Nanobody swaps against a DUF1311 domain-containing protein

The nanobody covers a helical surface of a DUF1311 domain-containing protein from Bacteroidota, where acidic side chains lie beside a patch of valine, alanine and threonine. All structures and effects on binding described here are computed, not measured.

Target sequence: MKKNLLTVLLLLLSVGITQAQTREKAQTQDAETKEAINAFKTVDAELNAVFSKILTQYKSDTEFIKNVKEAQELWLKFRAAEVKAKFPDRTPGTYASGHTICVNDYLTELTVSRIVTLKIWLNGTYEGDICSGSVKIN

Starting nanobody: EVQLQASGGGLVQPGGSLRLSCAASGINIFFYALSWYRQAPGKQREVVATIKDEDNIKYQDSVEGRFTISRDMAKNTVYLQMNSLKPEDTAVYFCNAQWLYRPSAQYWGQGTQVTVSS

Predicted structure:
Amino acid sequence: MKKNLLTVLLLLLSVGITQAQTREKAQTQDAETKEAINAFKTVDAELNAVFSKILTQYKSDTEFIKNVKEAQELWLKFRAAEVKAKFPDRTPGTYASGHTICVNDYLTELTVSRIVTLKIWLNGTYEGDICSGSVKIN
Amino acid sequence: EVQLQASGGGLVQPGGSLRLSCAASGINIFFYALSWYRQAPGKQREVVATIKDEDNIKYQDSVEGRFTISRDMAKNTVYLQMNSLKPEDTAVYFCNAQWLYRPSAQYWGQGTQVTVSS
């Protein structure tokens, strides 16, 4: 009886320690999830600001404006499709806890890459660049 | 799995040079601030150099002019060229990759020993 009671008490203590560690990991992961969501929200807002600035600066080039709007619409569909390709719909419970962190981090990197590309039009290029196309000459 | 593999340490005489390498896998270093840290025995780990891009490089005052951080995007690798080495540069050197877009996303490499002794 004493031996069985001590064994049960030790098992209950180890379960309690494991539950406390699990809650701490869950609280830290919740904070990281909010951080990841906010990081994507921030770069998505920057994408929209960069795109709007391009539309303003280039408004007199009506053919470019038509084409860059179409490119951006297609790119937004591409971003959504890329996320579905990397994280396809699965049976509930298939993805680990923290899956939302991974999705938002991937969205962030995709969006940053597009911002870099679009900034070509804000940065402009040098006189004599044979590949300048619609990009403004500085 | 993300891995940062630091190498290039060794024993060198004062005034000598070493080049540290940190090869990254599982991440694209373009999205990261890449740093070298060092830790001497009994001391706190300290940042030595950081590169966000070729226009955004910072050095600890004690190494500026002697150390150069650089990266090779094709090799996904960051380097620390260490010239005019002094005994006080003796430490374990670590590479760190800090994702530019949120503070909790970072990775550490294993250390490589640098010993500057006559």

Numbering is sequential along each chain, with no antibody scheme. The binder starts out meeting the target through two loops: CDR1, with Phe30 and Phe31, and CDR3, with Trp99 and Tyr101 through Ser104.

1. What happens when F31W and Y32L in CDR1 join P103H in CDR3? Result: Predicted binding is greatly reduced, so the start remains the working design. Originally, binder Phe31 rests on target Glu109 and Val112, binder Tyr32 grazes Glu109, and binder Pro103 meets target Glu35. The variant cannot be placed reliably, and no single swap can be blamed.

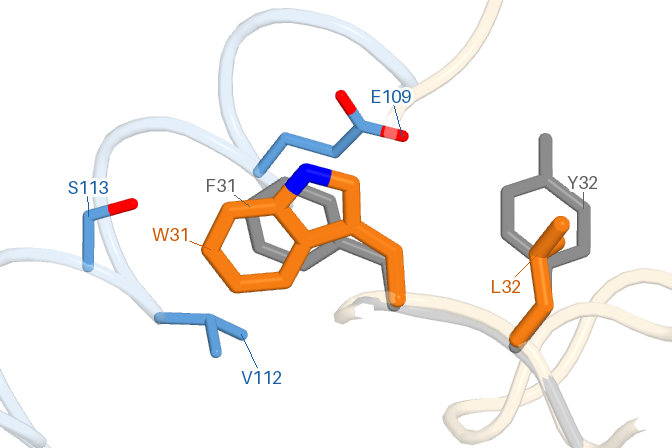
F31W and Y32L, overlaid on the earlier pose, with old side chains gray, new ones orange, and target Glu109, Val112 and Ser113 blue. Here and below, any dashes link polar atoms that lie close in one sampled model; only those that persist from model to model count as bonds in the text.

2. How does W99T in CDR3 fare? Result: It ranks worse and is dropped. Binder Trp99 covers target Asp105, Thr108 and Glu109 and hydrogen-bonds to the last. Threonine yields no dependable pose, perhaps because it is too short to span these residues.

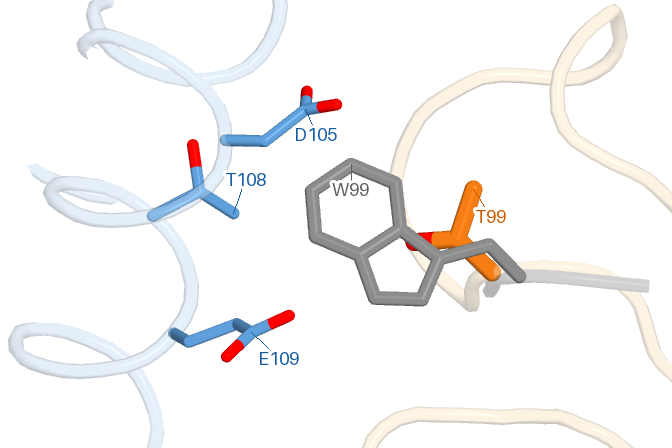
W99T beside target Asp105, Thr108 and Glu109.

3. What follows from combining F31Y, W99F and Y101F? Result: Predicted binding is improved, and all three enter the working design. Binder Tyr31 keeps the old packing and adds a hydrogen bond to the backbone of target Glu109. Binder Phe99 loses tryptophan's hydrogen bond but keeps its neighbours, while Phe101 stays on target Thr108 and Val112. Elsewhere, binder Arg102 gains target Ala39, and binder Phe30 leaves target Val116. The trial does not separate the swaps' contributions.

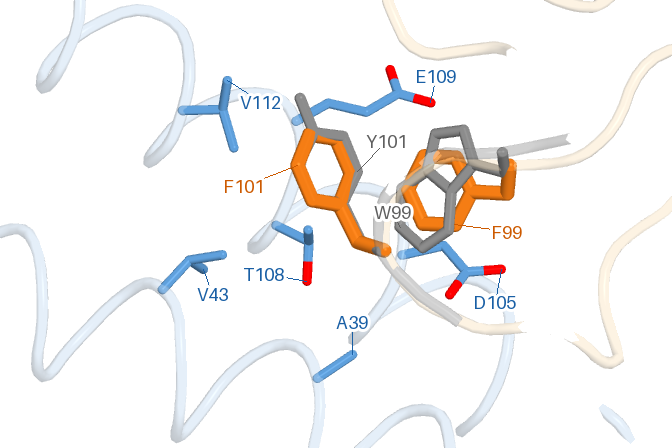
W99F and Y101F with target Asp105, Thr108, Glu109 and Val112.

4. What does K52R in CDR2 do? Result: It is predicted to be neutral and is not kept. Neither lysine nor arginine makes lasting contact with the target, which probably explains the indifference.

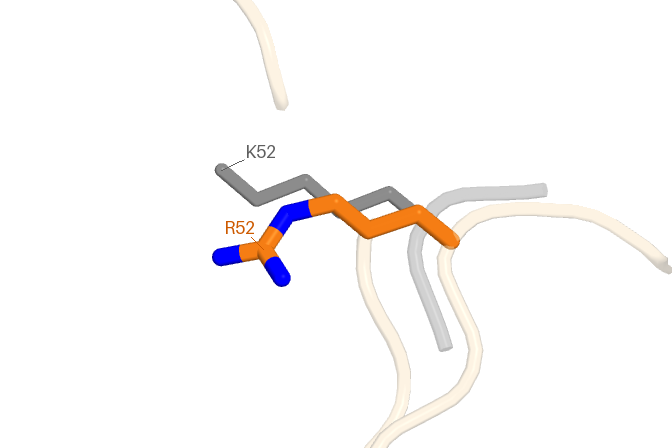
K52R, with no target residue near enough to draw.

5. How does F101S in CDR3 compare? Result: The predicted effect is negative, so binder Phe101 stays. Serine touches target Ala39 instead of Thr108 and Val112. Binder Tyr31 gains a hydrogen bond to target Ser113, while binder Arg102 stops packing against target Glu32. Losing the ring's broad nonpolar surface plausibly outweighs the gains.

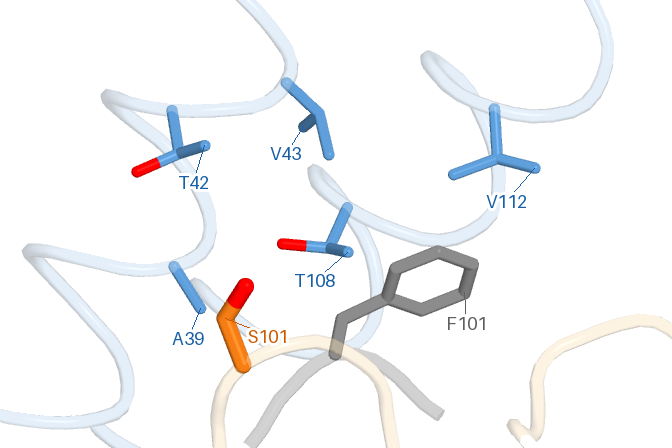
F101S among target Ala39, Thr108 and Val112.

6. What comes of Y31W in CDR1? Result: The variant ranks worse and is set aside. Tryptophan lies against target Glu109, Val112 and Ser113 but lacks tyrosine's hydrogen bond to the Glu109 backbone. A well-placed hydroxyl seems more useful here than a larger ring.

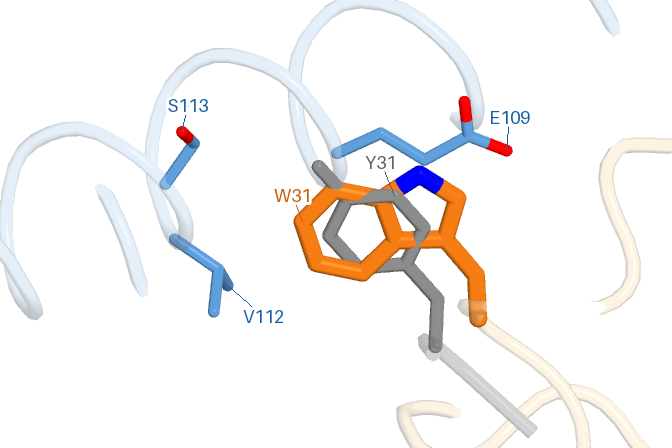
Y31W near target Glu109, Val112 and Ser113.

7. What is the effect of F99Y in CDR3? Result: It is predicted to be deleterious, and binder Phe99 stays. Tyrosine hydrogen-bonds to target Glu109 and the Asp105 backbone, but no longer packs against Thr108 or Glu109. Binder Arg102 also loses packing with target Glu32 and Ala39. The new bonds apparently do not repay the poorer fit.

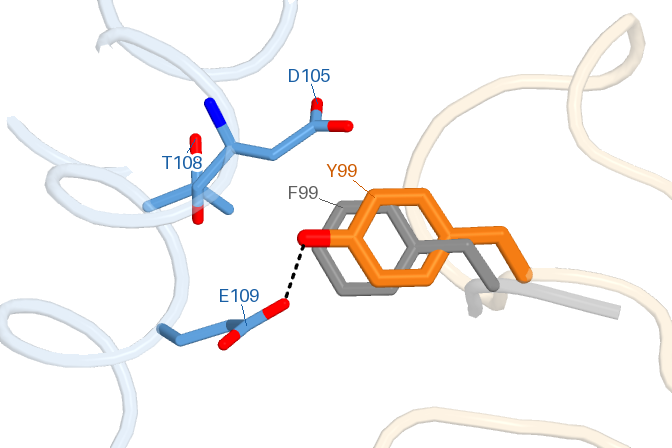
F99Y with target Asp105, Thr108 and Glu109.

8. Where does F101L rank? Result: It ranks far worse and is discarded. Binder Phe101 sits on target Thr108 and Val112, whereas the leucine variant has no trustworthy placement. Together with the serine trial, this suggests that the position needs a flat ring as well as hydrophobicity.

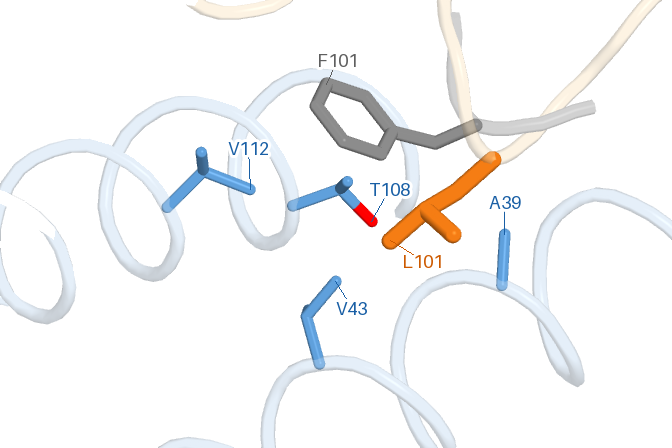
F101L near target Ala39, Val43, Thr108 and Val112.

9. How does A105K in CDR3 turn out? Result: The predicted effect is positive, and lysine joins the working design. Binder Ala105 only brushes target Glu35, but Lys105 forms a salt bridge with target Asp105. A long, positive side chain likely suits this acidic stretch.

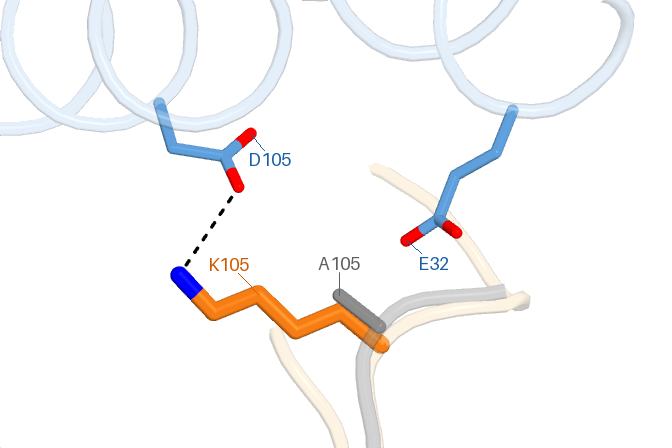
Binder A105K beside target Glu32 and Asp105.

10. What do F30L, L100Y and K105L do together? Result: Predicted binding is essentially unchanged, and none is carried forward from this trial. Binder Phe30, back on target Val116 in the working design, gives way to a leucine that only skims the surface. Binder Tyr100 reaches target Val112, where Leu100 had no stable contact, and binder Leu105 forfeits the salt bridge. The pose shifts: binder Asp53 pairs with target Lys119, and binder Phe101 leaves target Thr108 and Val112. Gains and losses may cancel.

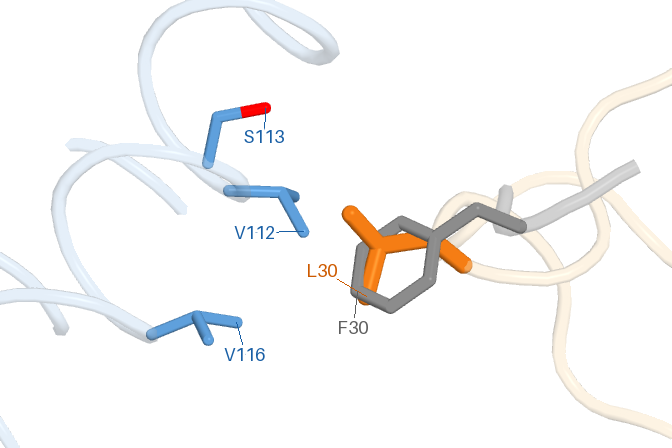
F30L with target Val112, Ser113 and Val116.

11. What happens with P103Y in CDR3? Result: Predicted binding is reduced, so proline stays. Binder Pro103 nestles against target Glu35, and tyrosine trades that packing for a backbone hydrogen bond to the same residue. Proline's rigidity may help hold the loop in shape.

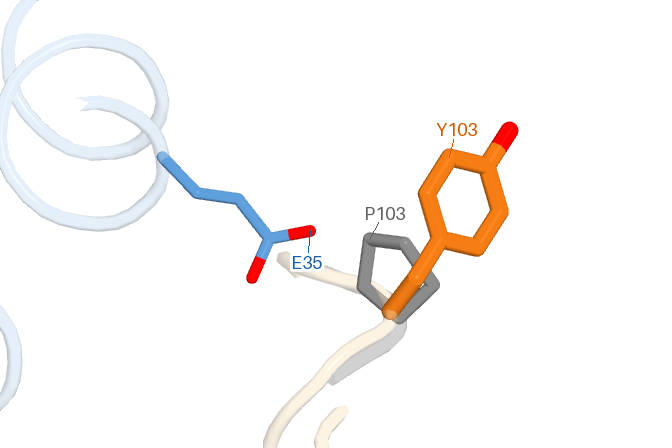
P103Y next to target Glu35.

12. How does Y32H in CDR1 fare? Result: It ranks worse and is not adopted. Binder Tyr32 makes only glancing contact with target Glu109, and histidine makes none that persists. So small a contact change does not really explain the outcome.

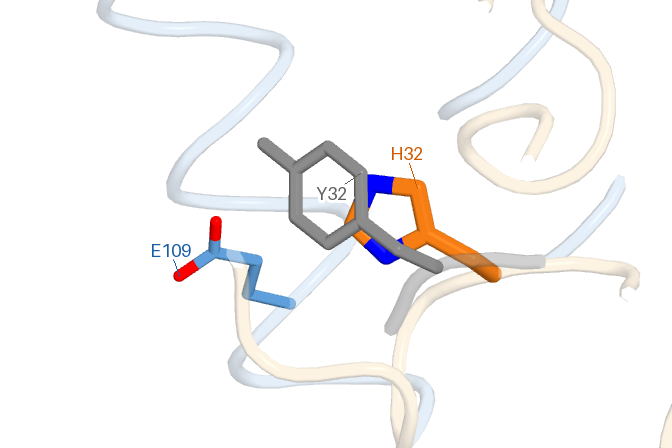
Y32H near target Glu109.

13. What follows from R102H in CDR3? Result: The swap is predicted to be strongly deleterious and is dropped. Binder Arg102 forms salt bridges with target Glu32, Glu35 and Asp105 and lies along Ala36 and Ala39. With histidine, no reliable pose emerges. Being shorter and mostly uncharged, it probably cannot link these acids.

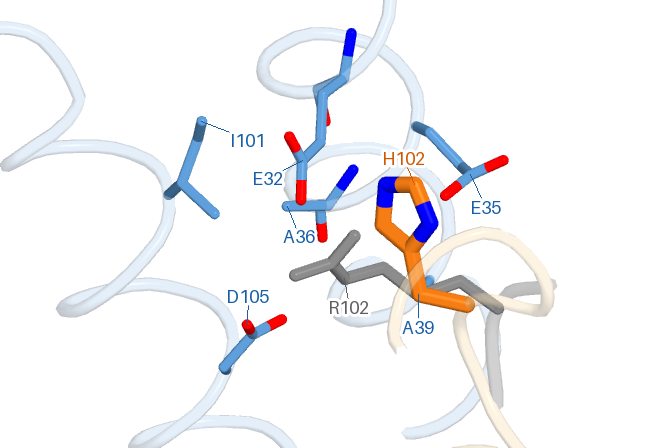
R102H, overlaid on the earlier pose, with target Glu32, Glu35 and Asp105.

14. What does F30L do on its own? Result: It ranks better and enters the working design. Binder Leu30 rests on target Val112, whereas phenylalanine met Val116. Binder Leu100 also reaches Val112, and binder Tyr31 hydrogen-bonds to target Ser113. Meanwhile, binder Phe101 leaves target Thr108 and Val112, and binder Arg102 loses packing against target Glu32 but keeps that salt bridge. The smaller side chain may let both loops settle, a benefit apparently offset by the accompanying swaps in trial 10.

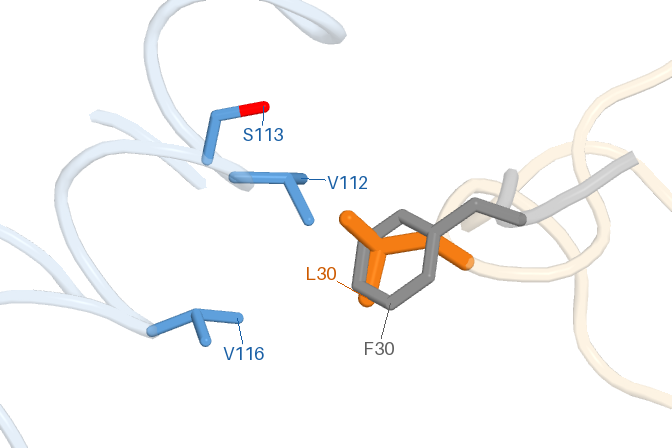
F30L beside target Val112, Ser113 and Val116.

15. What comes of R102S, P103G and S104K in CDR3? Result: Predicted binding is sharply reduced, and the working design stands. The swaps remove binder Arg102, with its salt bridges, along with Pro103 and Ser104, which respectively pack against and hydrogen-bond to target Glu35. The variant cannot be positioned with confidence. Trial 13 makes arginine's loss a likely contributor, though it is not isolated here.

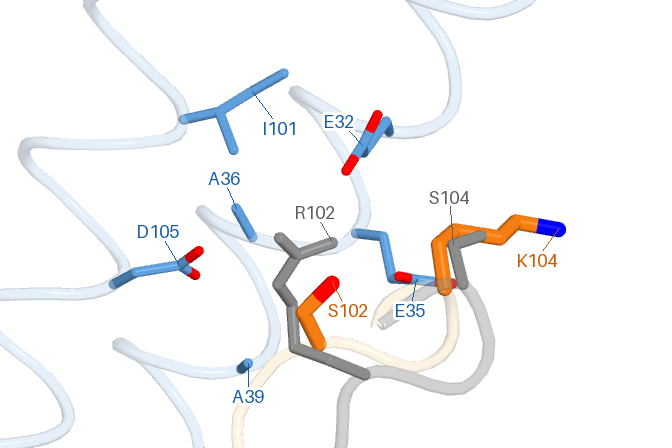
R102S and S104K, overlaid on the earlier pose, with target Glu32, Glu35 and Asp105.

The best design overall comes from trial 14 and carries F30L, F31Y, W99F, Y101F and A105K. It ranks far better than the start, and its interface is predicted with confidence.

Final nanobody: EVQLQASGGGLVQPGGSLRLSCAASGINILYYALSWYRQAPGKQREVVATIKDEDNIKYQDSVEGRFTISRDMAKNTVYLQMNSLKPEDTAVYFCNAQFLFRPSKQYWGQGTQVTVSS

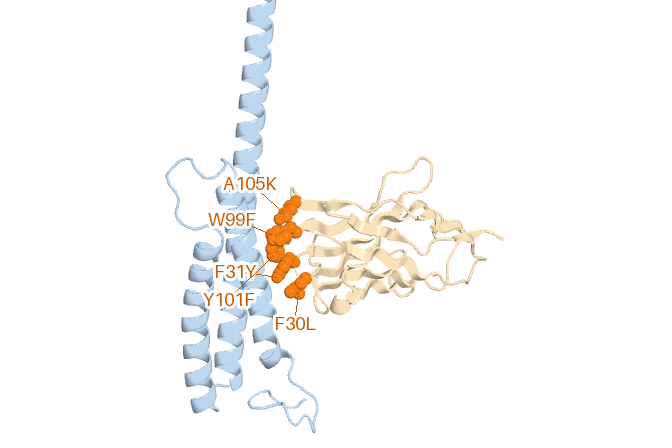
The final complex, with the target pale blue, the binder pale orange, and side chains that differ from the start as orange spheres.

For this target, the predictions favor positive charge facing the acids: binder Arg102 against target Glu32, Glu35 and Asp105, with binder Lys105 also pairing with that aspartate. They favor keeping binder Pro103 and Ser104 at target Glu35, though the serine is never varied alone.

Across the neighbouring surface, they favor binder Leu30 and Leu100 on target Val112, binder Tyr31 hydrogen-bonding to target Ser113, and phenyl rings at binder positions 99 and 101. The first ring covers target Asp105, Thr108 and Glu109, and the second ends up on target Ala39, Thr42 and Val43. In the binder, they argue against replacing Arg102, Pro103 or Tyr32, removing the ring at 99 or 101, enlarging 31 to tryptophan, or adding a hydroxyl to Phe99.